How does a binder grip a run of strands where small side chains and backbone groups lie among charged residues? That is the problem posed by this site on a UPF0029 domain-containing protein from Burkholderiaceae, and our binder is a nanobody. None of these designs has been made or assayed; structures and outcomes alike are computed.

Target sequence: MRAYTDAIANAMQSAQRVERIAYTELAIEIDYSDETRVRHWLDQHGHTLAASAYGMKVGLVVRLPASTEASARNELRDLTHGRGVFRDVE

Starting nanobody: QVQLQESGGGLVQAGGSLTLSCAVSGLPVSKYVMGWFRQAPGKEREFVAAIVPRVNFKYYTDSVKGRFTISRDNAKNTVFLQMNSLKPEDTAVYYCAATKLRIGLRVDEEEEYDYWGQGTQVTVSS

The two are predicted to dock like this:
Amino acid sequence: MRAYTDAIANAMQSAQRVERIAYTELAIEIDYSDETRVRHWLDQHGHTLAASAYGMKVGLVVRLPASTEASARNELRDLTHGRGVFRDVE
Amino acid sequence: QVQLQESGGGLVQAGGSLTLSCAVSGLPVSKYVMGWFRQAPGKEREFVAAIVPRVNFKYYTDSVKGRFTISRDNAKNTVFLQMNSLKPEDTAVYYCAATKLRIGLRVDEEEEYDYWGQGTQVTVSS
Repeated sequence: MRAYTDAIANAMQSAQRVERIAYTELAIEIDYSDETRVRHWLDQHGHTLAASAYGMKVGLVVRLPASTEASARNELRDLTHGRGVFRDVE
Repeated sequence: QVQLQESGGGLVQAGGSLTLSCAVSGLPVSKYVMGWFRQAPGKEREFVAAIVPRVNFKYYTDSVKGRFTISRDNAKNTVFLQMNSLKPEDTAVYYCAATKLRIGLRVDEEEEYDYWGQGTQVTVSS
């Protein structure tokens, strides 16, 4: 879904031609017991899994529209019953 | 040509500290999963720690948690393993390893890693 046109273009044409959705990456470490619920949540919202890493915990990097980041954080915190730990993305 | 070169090993008394370095050429540590493994005499190589690029997820095997810290310096293209409160059972050859981050990567499995250093000996005396 496109909700906003970016008026600033690096090498691009004017904002009148292309709508842009600003995306962000959200990184969370979760327990294995929470993985199925979190993956289901990703599918329900159409969010993209950009990366995953498996060790003592499951690390997930989710790509989602920047406008949904705050609600996604709250929903993921609830889904993982507070066990999920958010990490900064560089 | 990718090269990983460990340094900083040596002999230390129990309770002491060492910092291992892994200087990397041929790939940017900022874009790779970097790991440390170790192999004691007569044992299989085992996972110690890993750091995931961009998001700095850090993984440790249970026996080193709270004592070892993995870190990286992207400007120097170098990965570090700070080892504190060393025990005789930490005695091993320590290896630096690298692989690209991908979906489903198991950071504690040595077969996941594409590039390896030659190792540096750490000996902890009691």

Numbering is sequential along each chain and follows no antibody scheme.

Problem: The first round makes Lys58Ile in the binder's CDR2. What happens?

Solution: The substitution is predicted to be helpful and gives us the current lead. Both side chains only graze target Glu29, so the contacts leave the gain unexplained.

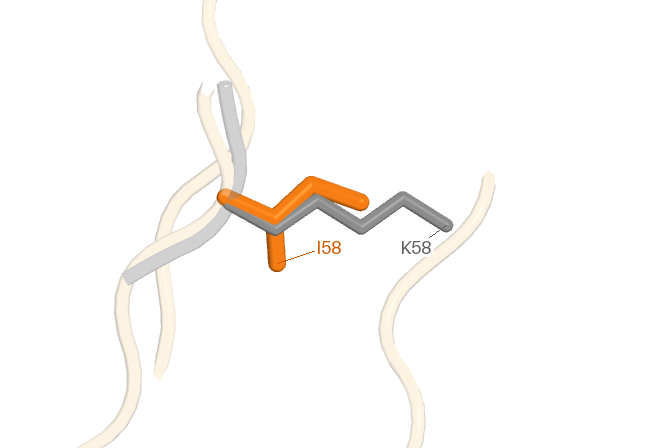
Lys58Ile, with the old side chain gray and the new orange; target residues, blue in these views, are too distant to appear here. Here and below, any dashes link polar atoms that lie close in one sampled model; the discussion ignores those that don't recur across predictions.

Problem: What does a larger ring in CDR2, Phe57Trp, bring?

Solution: It is predicted to be harmless but no better, so phenylalanine stays. Phenylalanine rests against target Ala27, Ile28, Glu29, Gly59, Leu60, Val61 and Arg87. Tryptophan trades the first two for target Ala53, against which binder Tyr59 stops packing.

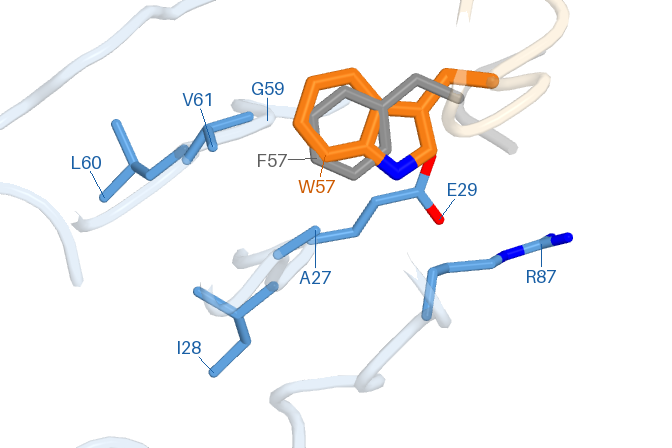
Phe57Trp with target Ala27 to Glu29, Gly59 to Val61, and Arg87.

Problem: How does Pro53Ala, also in CDR2, fare?

Solution: It is strongly favored by the calculation and is kept. Neither residue holds a lasting contact with the target, yet binder Arg102 and Gly104 in CDR3 gain backbone-to-backbone hydrogen bonds with target Ser52. Removing the rigid proline may let the loops settle differently.

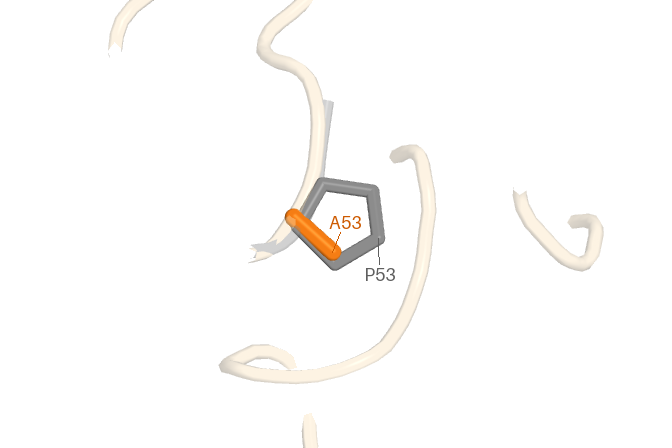
Pro53Ala, with no target residue near enough to draw.

Problem: Ile103Val removes one carbon from CDR3. Does it matter?

Solution: The calculation is indifferent, and the lead stands. Isoleucine touches target Leu49 and Ala51, while valine reaches only Ala51, suggesting that the Leu49 contact is dispensable.

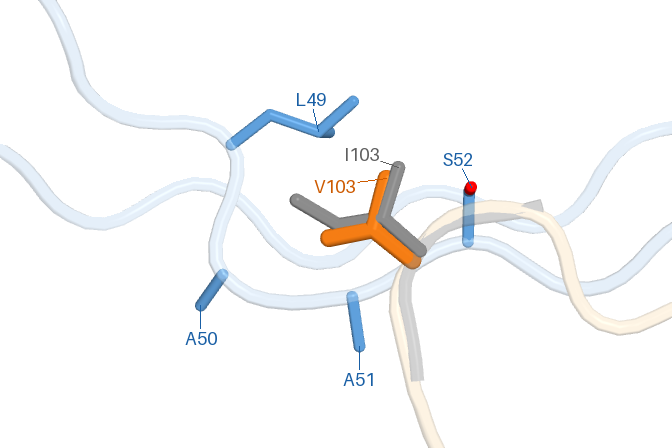
Ile103Val beside target Leu49 to Ser52.

Problem: What follows from Tyr59Asn in CDR2?

Solution: It is expected neither to help nor to hurt, and is not adopted. Tyrosine hydrogen-bonds to the backbone of target Ala53 and lies against Ala53 and Gly55. Asparagine bonds to the backbone of target Met56 instead, while binder Phe57 loses target Val61. The new bond may offset the losses.

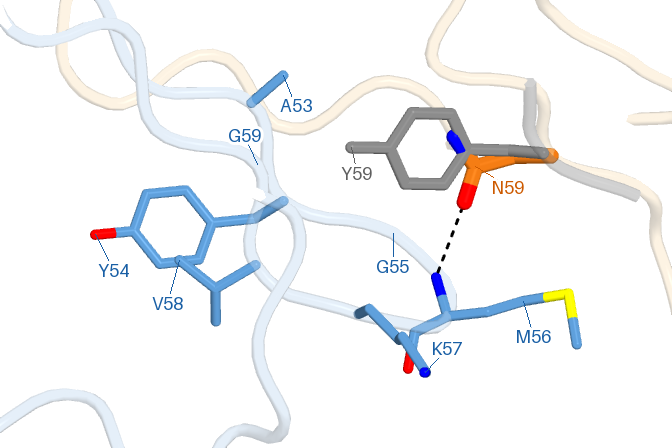
Tyr59Asn with target Ala53 to Gly59.

Problem: Suppose Ile103Val returns alongside Asn56Gly in CDR2. What then?

Solution: The pair is expected to help, and both enter the lead. Valine again gives up target Leu49. Binder Asn56 leans on target Arg87, whereas glycine merely brushes that residue and target Glu29. Since valine alone makes no difference, the gain probably depends on the glycine, perhaps through its flexibility or small size.

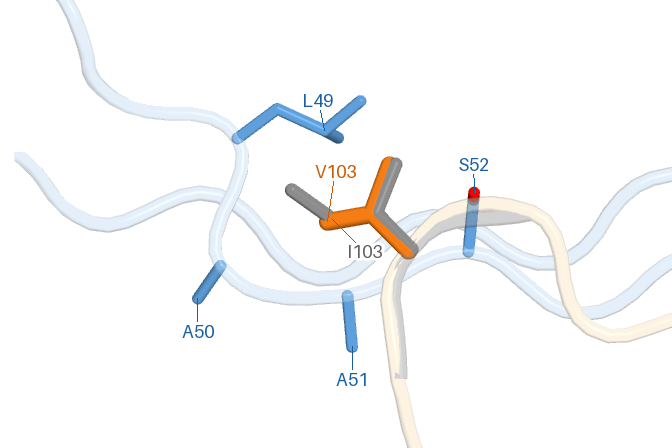
Ile103Val, one of the pair, with target Leu49 to Ser52.

Problem: Arg102Leu takes a charge out of CDR3. With what effect?

Solution: It is predicted to be harmful, so arginine remains. Both residues pair their backbone with target Ser52, and binder Asn74 even gains a hydrogen bond to target Glu90. These contacts do not account for the setback.

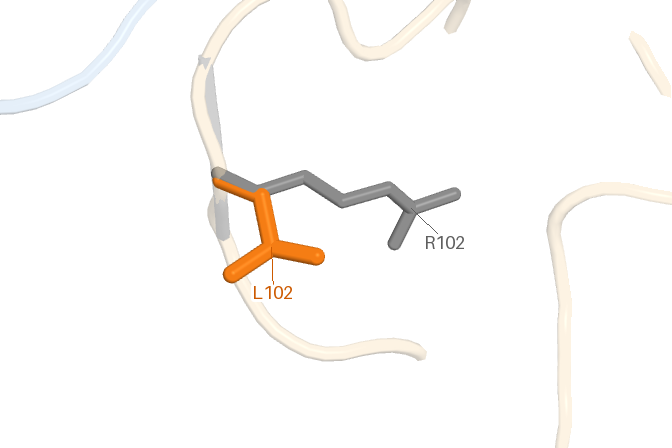
Arg102Leu, with no target residue within drawing range.

Problem: How do Leu101Lys and Leu105Ile fare together in CDR3?

Solution: The calculation strongly disfavors them, and both are dropped. Binder Leu101 packs against target Ala51; lysine finds no stable partner, and binder Val103 loses Ala51 too. Binder residue 105 keeps its backbone bonds to target Ser52 and Tyr54. Lost nonpolar packing is a plausible cause, though neither substitution is tested alone.

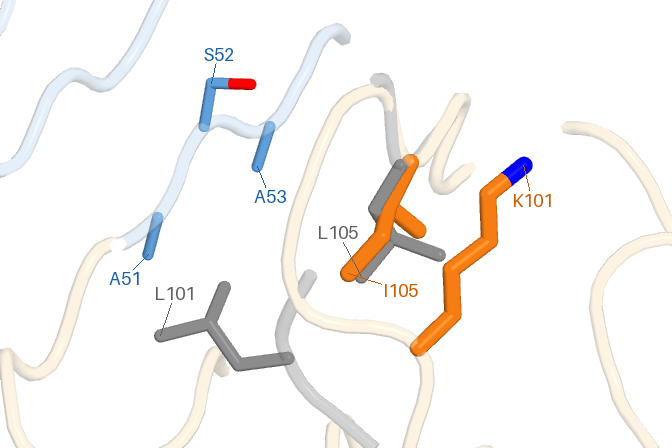
Leu101Lys and Leu105Ile with target Ala51, Ser52 and Ala53.

Problem: What if CDR2 acquires an acid through Ile58Glu?

Solution: This is predicted to be harmless, without a gain, so isoleucine stays. Either residue hydrogen-bonds through its backbone to target Lys57. With such different side chains tolerated, the first round's gain may owe more to losing lysine than to adding isoleucine.

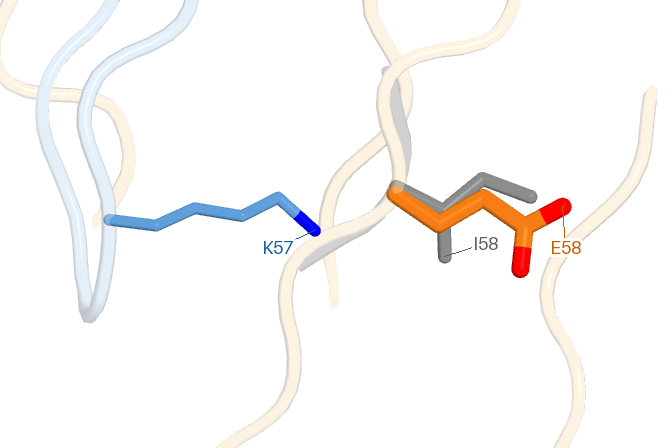
Ile58Glu next to target Lys57.

Problem: Phe57Gln exchanges a CDR2 ring for an amide. What results?

Solution: It is expected to hurt and is set aside. Glutamine keeps target Glu29, Gly59 and Arg87 and hydrogen-bonds to the Leu60 backbone, but gives up packing against Ala27, Ile28, Leu60 and Val61. One polar bond apparently cannot replace that broad nonpolar fit.

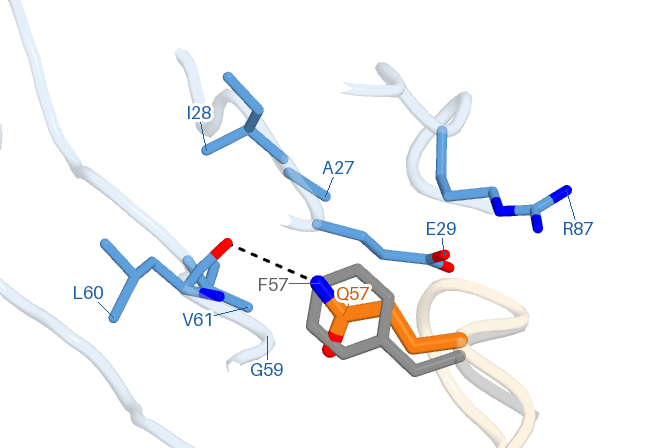
Phe57Gln amid target Ala27 to Glu29, Gly59 to Val61, and Arg87.

Problem: What about Val107Glu in CDR3?

Solution: It is predicted to be very harmful and is discarded, though the variant cannot be reliably placed on the target. Valine sits against target Ala53 and pairs its backbone with target Tyr54. A charge may suit that spot poorly, but glutamate's contacts are unknown.

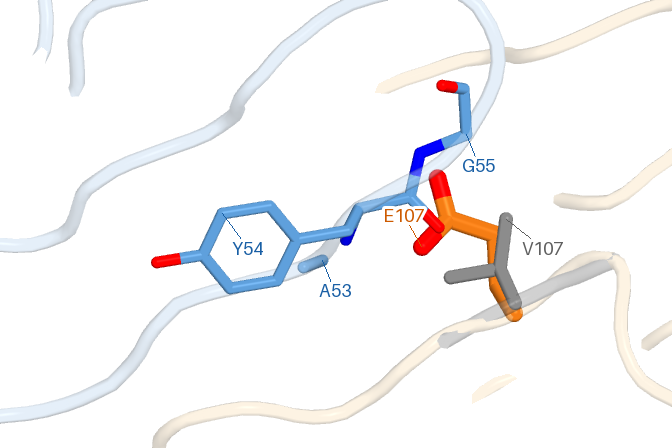
Val107Glu overlaid on the earlier design's pose, with target Ala53, Tyr54 and Gly55.

Problem: This round combines Val103Asn and Val107Leu in CDR3. What should we expect?

Solution: The pair is strongly disfavored, leaving the lead unchanged. Asparagine adds hydrogen bonds to the backbone of target Ala51 and Ser52, and leucine extends its packing from target Ala53 to Tyr54 and Gly55. However, binder Phe57 loses target Val61, and binder Tyr59 loses both its bond and its packing with target Ala53. Local gains seem to come at CDR2's expense, and we cannot apportion the blame.

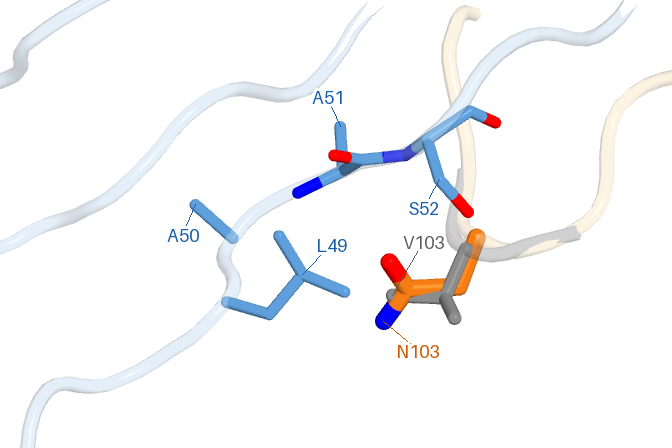
Val103Asn, one of the pair, beside target Leu49 to Ser52.

Problem: Asp108Asn neutralizes a CDR3 acid. Which way does it go?

Solution: The calculation disfavors it, and aspartate stays. Aspartate skims target Tyr54 and Gly55, and asparagine only Tyr54, too faint a difference to explain the result.

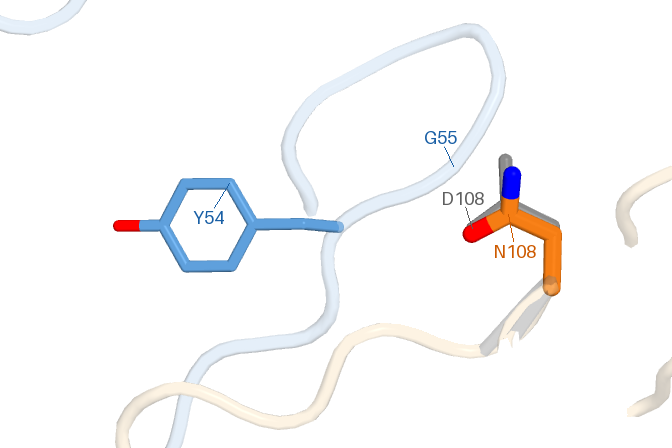
Asp108Asn near target Tyr54 and Gly55.

Problem: Arg54Lys swaps one base for another in CDR2. How does it compare?

Solution: It is expected to hurt, so arginine is retained. Both form a salt bridge with target Glu25, and lysine adds a backbone bond with target Glu90. The contacts show no loss, although arginine's broader charged group may fit the carboxylate better.

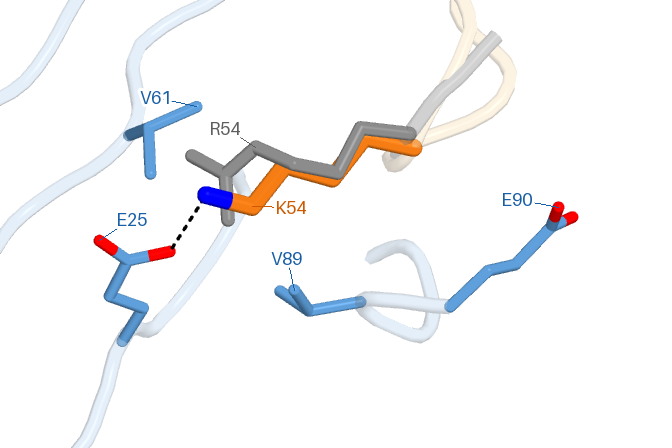
Arg54Lys with target Glu25, Val61, Val89 and Glu90.

Problem: What does one more carbon in CDR2, Val55Leu, do?

Solution: It is predicted to be very harmful and is rejected. Valine nestles among target Ala27, Val61 and Val89, and leucine loses Ala27. Binder Phe57 also loses target Leu60 and Val61, and binder Tyr59 its packing with target Ala53. The extra bulk probably unseats the loop.

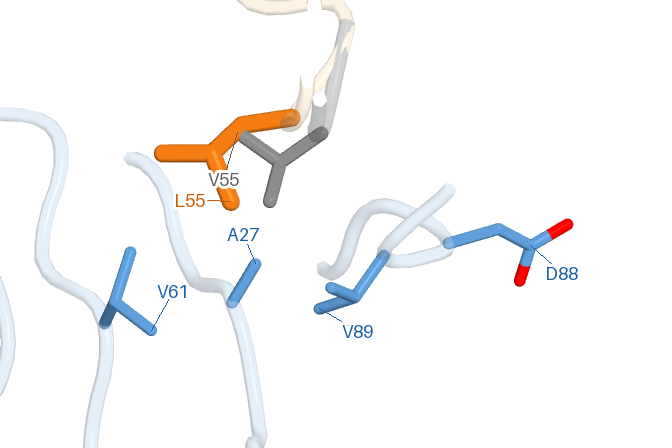
Val55Leu with target Ala27, Val61, Asp88 and Val89.

Problem: Gly56Glu in CDR2 and Gly104Ile in CDR3 arrive together. What is the verdict?

Solution: They are expected to hurt badly, and both glycines stay. Glutamate makes only glancing contact with target Arg87 and Asp88. Isoleucine meets target Tyr54 but forfeits glycine's backbone bonds to target Ser52; binder Val103 takes these over and leaves target Ala51. This suggests a shifted strand pairing, though either substitution could contribute.

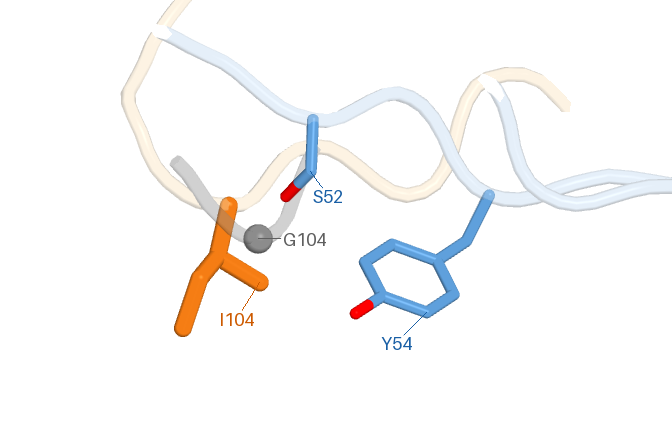
Gly104Ile, one of the pair, with target Ser52 and Tyr54.

Problem: How does CDR3 respond to Leu105Phe with Arg106Ile?

Solution: The combination is disfavored and is not kept. Phenylalanine preserves leucine's backbone bonds and adds packing against target Ala53. Isoleucine presses on target Tyr54, which arginine hardly reaches, and binder Val107 gains packing with target Tyr54 and Gly55. Yet binder Gly104 loses its backbone pairing with target Ser52, which may outweigh these additions; the two substitutions' effects cannot be separated.

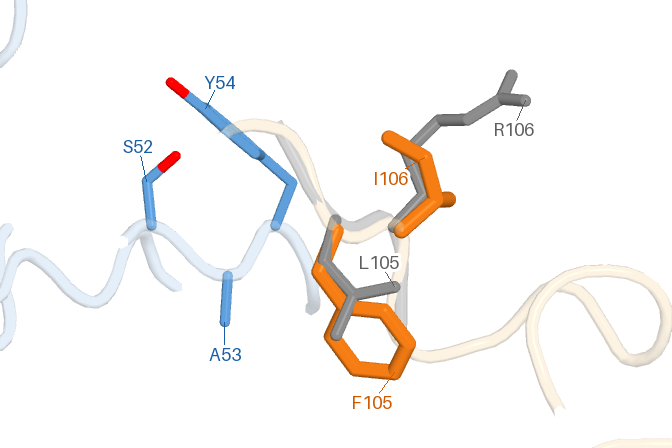
Leu105Phe and Arg106Ile with target Ser52, Ala53 and Tyr54.

Problem: Phe57Tyr adds a hydroxyl in CDR2. What comes of it?

Solution: The calculation strongly disfavors it, so phenylalanine remains. Tyrosine hydrogen-bonds to the backbone of target Ile28 and Leu60, and binder Tyr59 gains a bond to the backbone of target Lys57. But packing against target Ala27, Ile28, Leu60 and Val61 disappears, just as with glutamine. The tolerated tryptophan keeps Leu60 and Val61, suggesting that nonpolar contact here matters more than added hydrogen bonds.

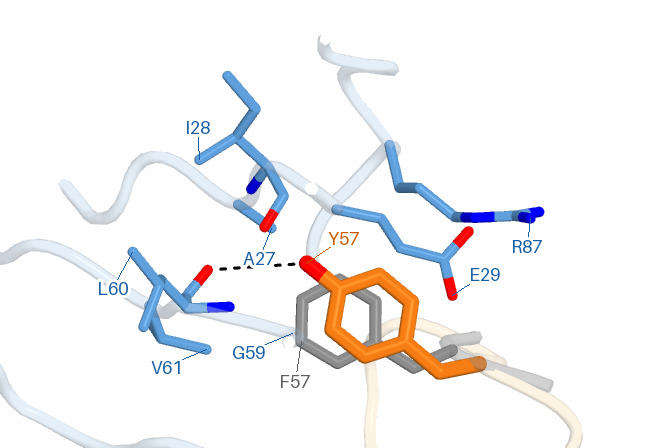
Phe57Tyr with target Ala27 to Glu29, Gly59 to Val61, and Arg87.

The best design carries Pro53Ala, Asn56Gly, Lys58Ile and Ile103Val. It is predicted to be far better than the start, and its interface is modelled with confidence.

Final sequence: QVQLQESGGGLVQAGGSLTLSCAVSGLPVSKYVMGWFRQAPGKEREFVAAIVARVGFIYYTDSVKGRFTISRDNAKNTVFLQMNSLKPEDTAVYYCAATKLRVGLRVDEEEEYDYWGQGTQVTVSS

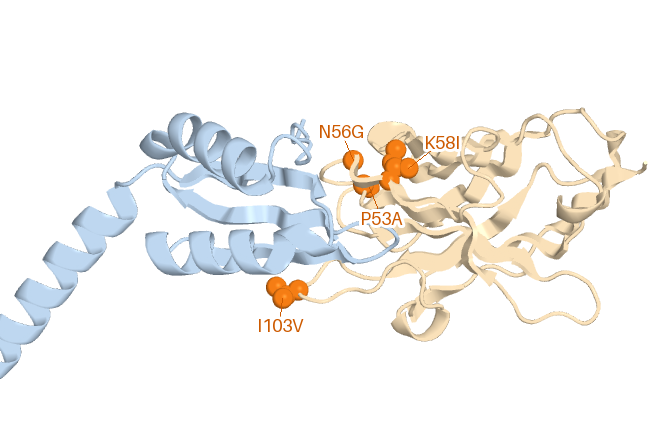
The final complex, with the target pale blue, the binder pale orange and the side chains that differ from the start as orange spheres.

What, then, does this target want? In CDR3, the predictions favor backbone pairing, with binder Arg102, Gly104, Leu105 and Val107 bonding along target Ser52 and Tyr54. Modest nonpolar side chains accompany it: binder Leu101 and Val103 on target Ala51, and binder Val107 on target Ala53.

In CDR2, they favor Arg54 opposite target Glu25, a compact Val55, and a nonpolar ring at 57 across the target's strands. Binder Tyr59 contacts target Ala53 but can give way to asparagine. Alanine at binder position 53, probably glycine at 56, and isoleucine or glutamate over lysine at 58 are preferred despite little side-chain contact.

The predictions argue against extra bulk at binder position 55, an amide or hydroxyl at 57, an acid at 107, and removing the charges at 102 and 108. Above all, they warn against new contacts that cost existing packing or backbone pairing.